Nanobody mutations at a helical site on omega-amidase

An arginine stands out on the helical surface of omega-amidase from Pleocyemata, its long, positively charged side chain set beside alanines, valines and other small or nonpolar residues. This surface was the target for a 112-residue nanobody (VHH). Nothing was measured in the laboratory: all structures were predicted, and each effect was judged from a computed assessment of the interface.

Target sequence, possibly a single domain of the protein: MASKLRLALIQMSVGDNKAKNIARAVQLIREAAGGGAQLVALPECFNSPYGTNYFHQYAETIPGESTEALSTVAKKFGLYIVGGSIPERDEDKVYNTCTVWGPQGDMIAKYRKYSLHRATIPNSSHTTLTEYLHSSIYVAVVRS

Starting nanobody: EVQLVESGGGLVQAGGSLRLSCVASGISISGDYLAWYRQPPGNERDWVATILGTLTLYADSVKGRFTVSRDNAKNTLYLQMNSLEPEDTATYYCWDDDHNIWGQGTLVTVSS

Residues are numbered sequentially along each chain, without an antibody numbering scheme. Mutations always refer to the binder, and each design was built on and compared with the best one so far, called the reference.

In the starting model, the binder's Y33 (CDR1) lay against target V26, Q27 and R30 and hydrogen-bonded to the backbone of A23. In CDR2, L52 touched target R30, K76 and F77, L55 touched V26 and A69, and L57 touched I22 and A23. The CDR3 aspartates D97 and D98 paired with target R30. From the framework, W47 covered target A19, K20 and A23, while D46 and K63 formed salt bridges with target K20 and E65, respectively.

(1) L52F with L57F was predicted to diminish binding sharply. Both CDR2 leucines had rested on the target's helices, and with phenylalanines in their place no reliable binding pose emerged. The rings preserved hydrophobicity but added bulk, which this arrangement may not have accommodated.

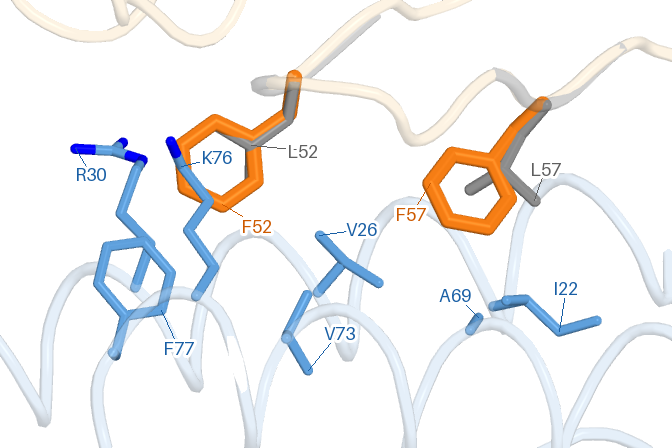
L52F and L57F laid onto the reference pose near target I22, V26, R30 and F77, with old side chains in gray, new ones in orange and target residues in blue. Here and below, any dashes link polar atoms that lie close in one sampled model; the text goes by what most predictions agree on, which may be fewer bonds.

(2) D97Q alone diminished predicted binding. Glutamine still packed against target Q27, now hydrogen-bonding to its backbone, and the binder's W95 gained contact with the same residue. The neutral amide removed an unfavorable approach to target E31 but gave up the salt bridge to R30, and that loss probably outweighed the relief.

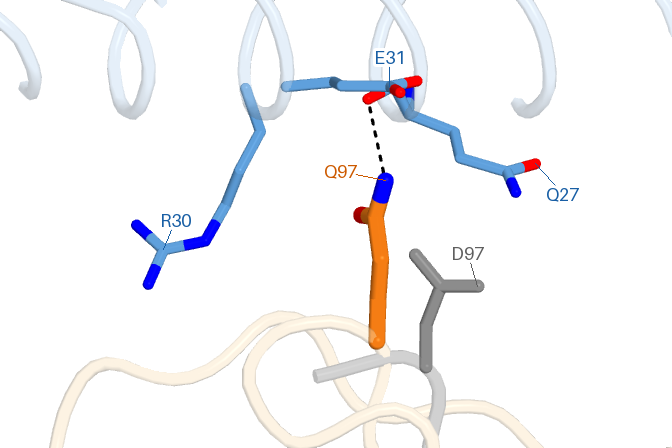
D97Q beside target Q27, R30 and E31.

(3) Together, Y33T, L52V, L57Y and D98T were predicted to diminish binding greatly, and the complex could not be modelled with confidence. The set removed the tyrosine ring lying on the target helix and a charge paired with target R30, while reshaping CDR2. No single mutation could be held responsible.

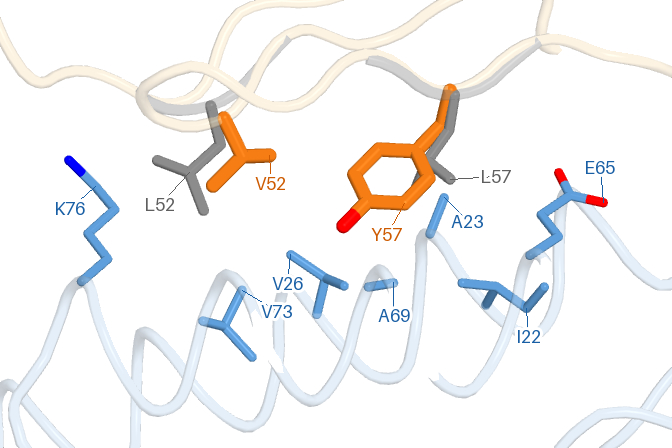
L57Y and L52V overlaid on the reference pose, with target I22, A23, V26 and V73.

(4) For L52I with L57G, predicted binding was greatly diminished, and the nanobody's placement became uncertain. Glycine left no side chain to cover target I22 and A23, a plausible cost, although the branching of isoleucine at binder position 52 may also have mattered.

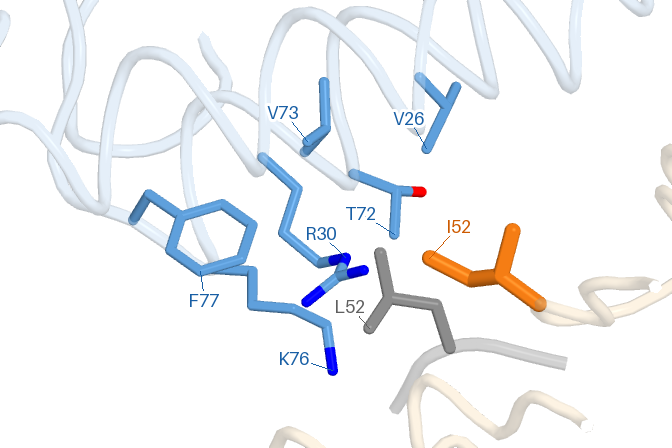
L52I near target V26, R30, K76 and F77.

(5) Combining Y33M, L52N, L55R and L57I was predicted to diminish binding severely. No dependable pose was obtained. Asparagine and arginine introduced polar groups where leucines had met target F77, V26 and A69, which may have been a poor match, but the accompanying mutations prevented a firm explanation.

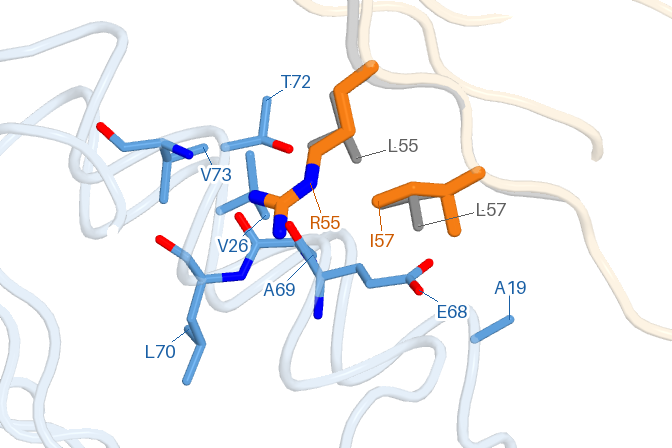
L55R and L57I placed on the reference pose among target A19, V26, A69 and T72.

(6) N100K was predicted to boost binding. The CDR3 asparagine had made no consistent contact with the target, whereas the longer, positively charged lysine formed a salt bridge with target E31. That glutamate lay close to the binder's D97, so the lysine may also have eased a crowding of negative charge. This design became the reference.

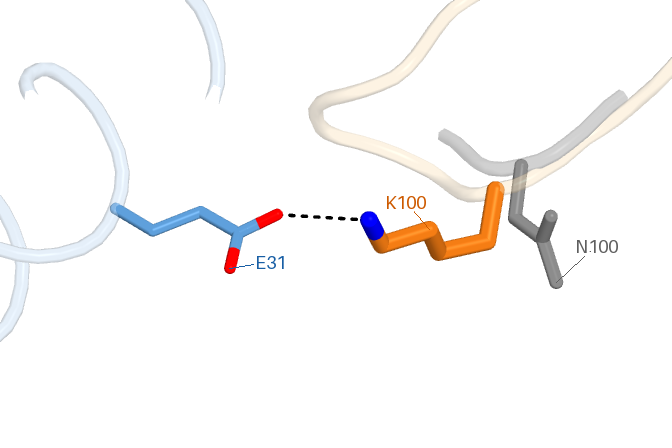
N100K and target E31.

(7) L57F paired with D98N greatly diminished predicted binding and yielded no trustworthy pose. The pair enlarged the side chain facing target I22 and A23 and removed a charge that had engaged R30. Their separate effects could not be resolved.

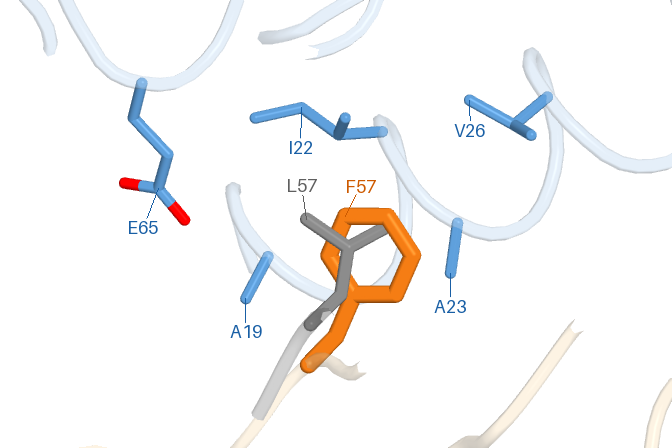
L57F with target A19, I22, A23 and V26.

(8) L52F, G53E, L57F and D98N together were predicted to boost binding. In CDR2, F52 packed against target V26, R30, V73 and F77, and F57 spread across A19, I22, A23 and V26. The binder's E53 formed a salt bridge with target K76, which glycine had only grazed. N98 held target R30 through a hydrogen bond instead of a salt bridge, and the binder's T50 met target A23. Meanwhile, the framework lost its salt bridges to target K20 and E65, and W47 left A23. Only L52F and G53E separated this design from design 7, so one or both made the difference; the new glutamate may have anchored a pose with room for the rings. All four mutations were carried forward.

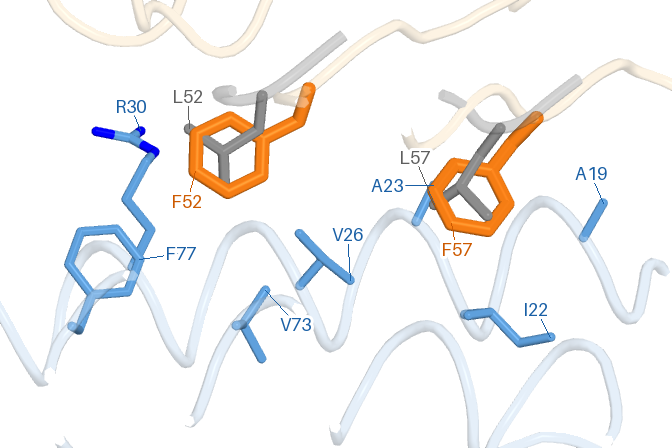
L52F and L57F among target A19, I22, A23, V26, R30, V73 and F77.

(9) The reversions F52L and N98D were predicted to diminish binding markedly. Leucine touched target V26, Q27 and R30 but no longer reached V73 or F77, while aspartate recovered the salt bridge to R30. Restoring that charge pair was thus insufficient, although the decline could have come from either reversion.

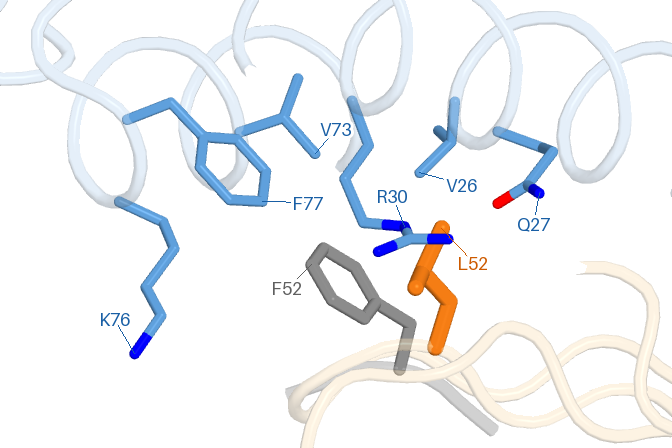
F52L near target V26, Q27, R30, V73 and F77.

(10) With F52V and A59G, predicted binding was boosted. The binder's valine touched only target V26, and position 59 remained at the fringe of target N17. Larger changes occurred in CDR1, where the G31 backbone hydrogen-bonded to target R30 and D32 formed a salt bridge with it. The binder's Y33 shifted toward target R24, giving up V26, R30 and its hydrogen bond to A23. In this pose, binder E53 also paired with target R30, D97 with R24, and N98 hydrogen-bonded to Q27. The smaller residue at 52 may have let CDR1 close around the arginine, although its effect was not separated from that of A59G. This design replaced the reference.

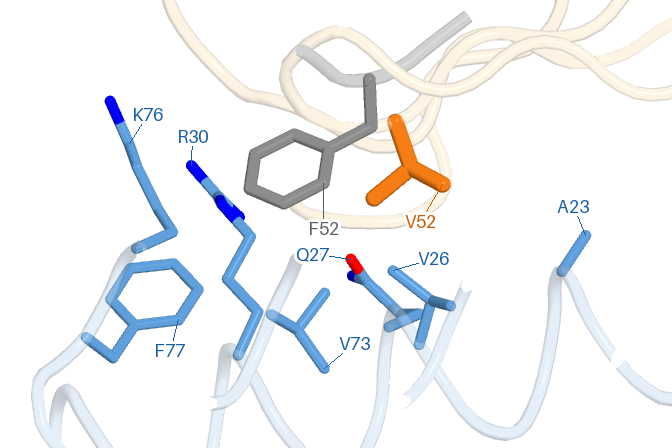
F52V with target V26, R30, V73 and F77.

(11) Y33L, Y58R, G59Q and N98G were jointly predicted to diminish binding substantially. Leucine retained target Q27 but lost the tyrosine's packing on A23 and R24, and glycine abandoned the hydrogen bond from binder position 98 to Q27. Binder positions 58 and 59 stayed peripheral, making the changes at 33 and 98 the likelier causes.

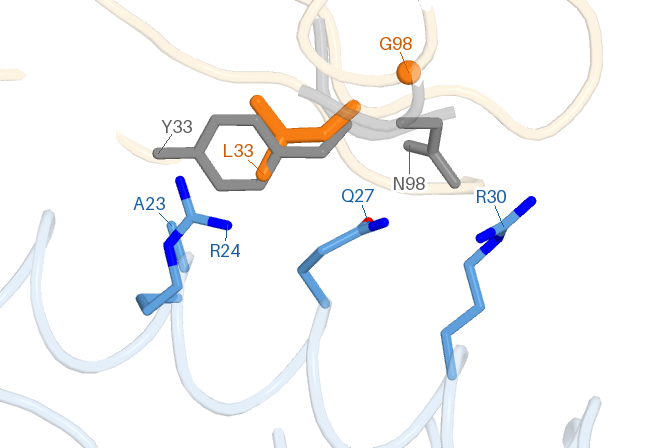
Y33L and N98G beside target A23, R24, Q27 and R30.

(12) F57V on its own was predicted to diminish binding. The phenylalanine had covered target A19, I22 and A23, whereas valine reached only A19. Neighboring binder residues rearranged: V52 gained target A23 and Q27, L55 exchanged A69 for I22, W47 lost A19 and T50 lost A23. Valine appeared too small to fill the space over the target's alanines.

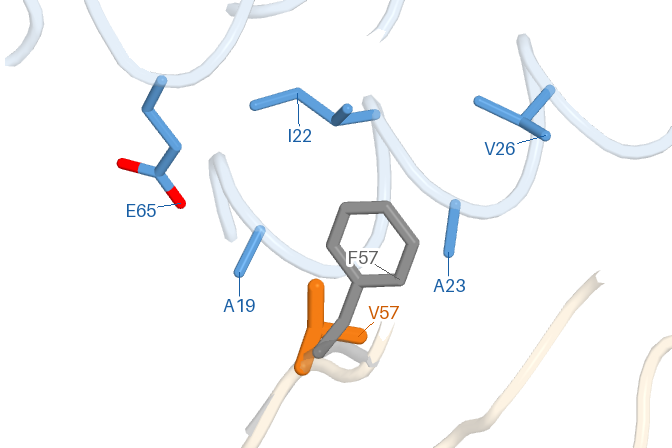
F57V facing target A19, I22 and A23.

(13) T50I also diminished predicted binding. Isoleucine packed on target A23 as threonine had, and the binder's D97 no longer sat close to target E31. These contacts did not explain the decline.

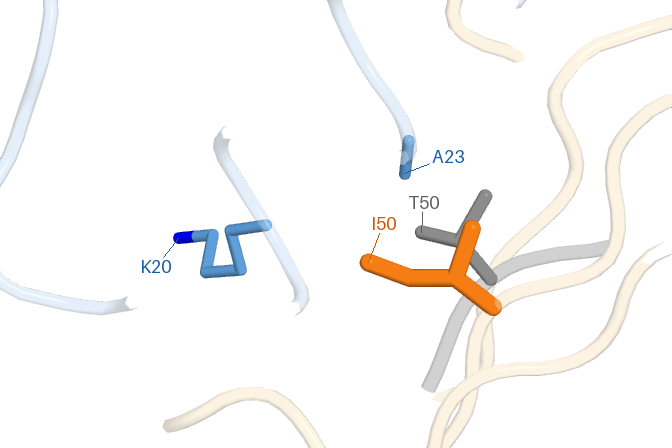
T50I next to target K20 and A23.

(14) L55I with D97I was predicted to diminish binding steeply, leaving no credible pose. L55 had fitted against target V26, A69 and T72, where a differently branched side chain might sit less well. Isoleucine at binder position 97 could not maintain the salt bridge to target R24, echoing the charge lost in design 2.

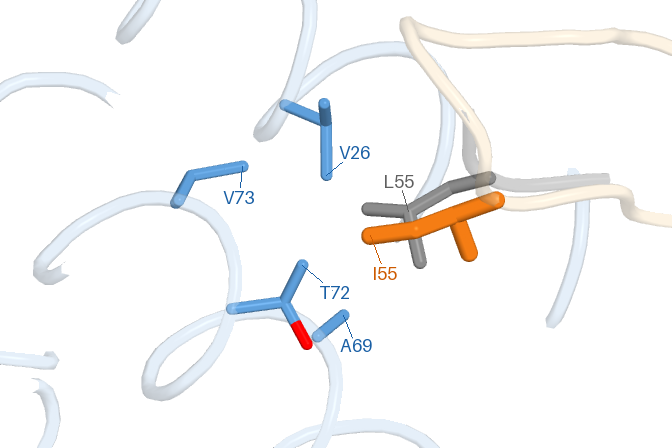
L55I superimposed on the reference pose, with target V26, A69, T72 and V73.

(15) After Y33W, F57W, D97Q and N98E, predicted binding was strongly diminished and the binding mode was unresolved. The tryptophans may have crowded the helix around target A23. The CDR3 mutations also removed the charge paired with target R24 and placed an acid where an amide had met Q27, so several causes were possible.

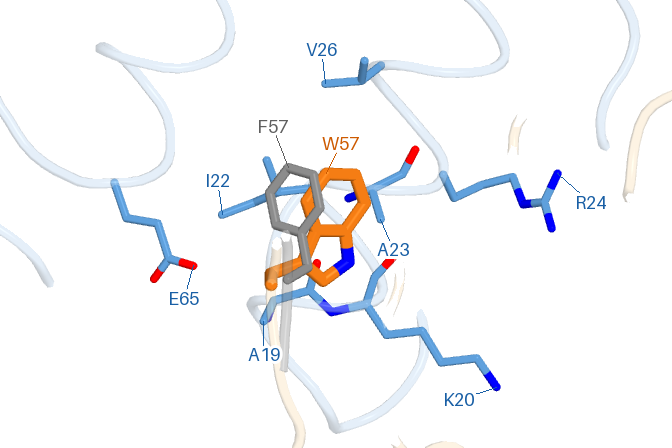
F57W laid onto the reference pose near target A19, I22, A23 and V26.

(16) G31D, E53D, F57L and N98D were predicted to diminish binding considerably. The binder's D31 kept its backbone hydrogen bond to target R30, but both it and the shorter D53 paired with target K76. Binder D98 took up R30 as D32 released it, and Y33 returned to the target's V26, R30 and A23 backbone, leaving R24. L57 lost target A19 and touched E65, while W47 lost N17. The new salt bridges apparently did not compensate for this partial return to the starting arrangement.

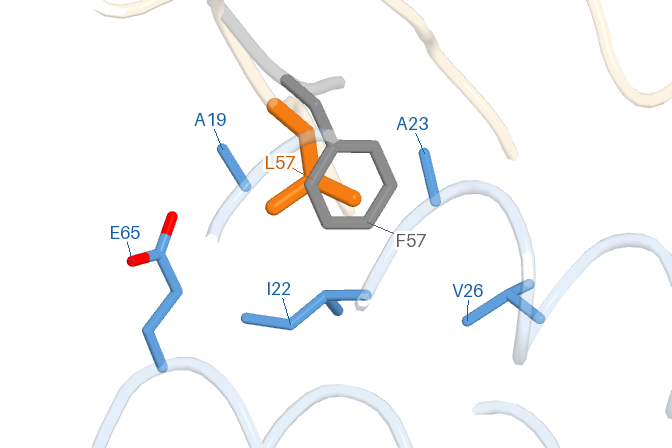
F57L with target A19, I22, A23 and E65.

(17) Y33K with D97R brought a large drop in predicted binding, and no convincing complex was produced. Both mutations introduced positive charge near target R24, where the binder's tyrosine had packed and its aspartate had formed a salt bridge. Repulsion from R24 and the nearby R30 was a reasonable inference.

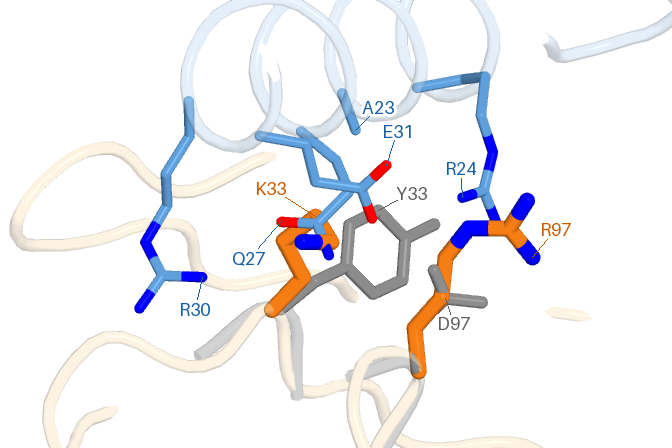
Y33K and D97R overlaid on the reference pose beside target R24, Q27, R30 and E31.

(18) G31Y with E53Q was predicted to diminish binding heavily. The binder's Y31 preserved the backbone hydrogen bond to target R30, but its ring added no packing. Q53 touched target K76 and F77 and offered R30 a hydrogen bond in place of the salt bridge, while binder V52 gained target Q27. The lost charge may have been costly, as may the replacement of a flexible glycine in CDR1.

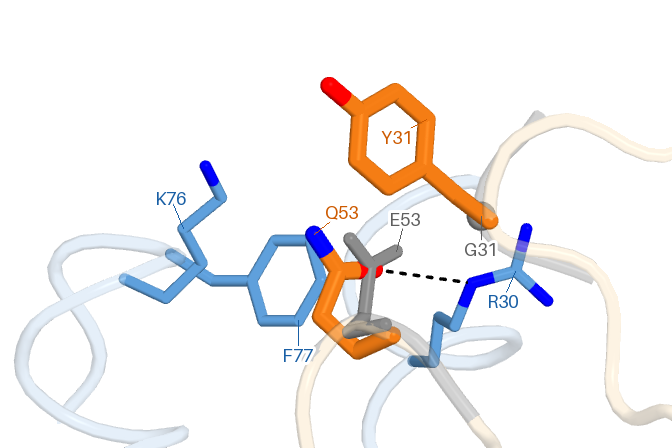
E53Q and G31Y near target R30, K76 and F77.

Design 10 was the best overall, with a confidently modelled interface and far stronger predicted binding than the starting nanobody. It carried L52V, G53E, L57F, A59G, D98N and N100K, although the K100 salt bridge to target E31 was no longer among its contacts.

Final nanobody: EVQLVESGGGLVQAGGSLRLSCVASGISISGDYLAWYRQPPGNERDWVATIVETLTFYGDSVKGRFTVSRDNAKNTLYLQMNSLEPEDTATYYCWDDNHKIWGQGTLVTVSS

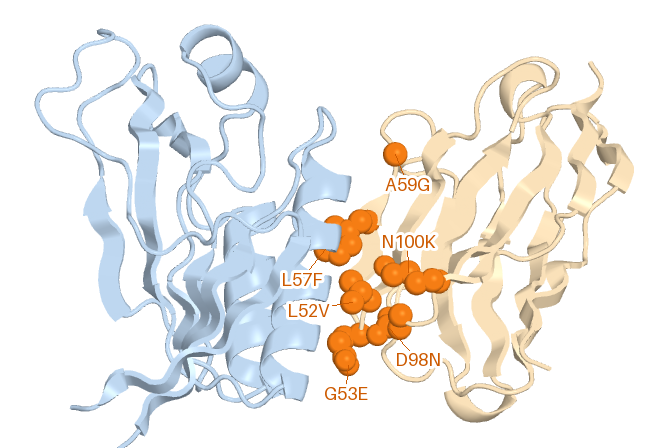
The whole final complex, with the target in pale blue, the binder in pale orange and side chains differing from the start as orange spheres.

For this target, the predictions favored surrounding R30 with complementary groups: the backbone of binder S30 and G31, and the acidic side chains of D32 and E53. Along the same helix, they favored an acid at binder position 97 for target R24, a neutral amide at 98 for Q27, and tyrosine at 33 lying across A23, R24 and Q27. Lysine at binder position 100 helped when introduced, although its lasting role was uncertain.

The nonpolar part of the site called for well-matched sizes. The favored arrangement placed the binder's F57 over target A19, I22 and A23, V52 on V26, L55 against V26, A69 and T72, T50 on A23, and W47 over N17, A19 and K20. Single mutations argued against neutralizing D97, shrinking F57 or replacing T50 with isoleucine. Combined mutations cautioned, less directly, against replacing Y33, altering E53 or directing positive charge at the target's arginines. The preferences also depended on context, since F57, V52 and N98 each appeared in poorly rated designs before being retained alongside E53.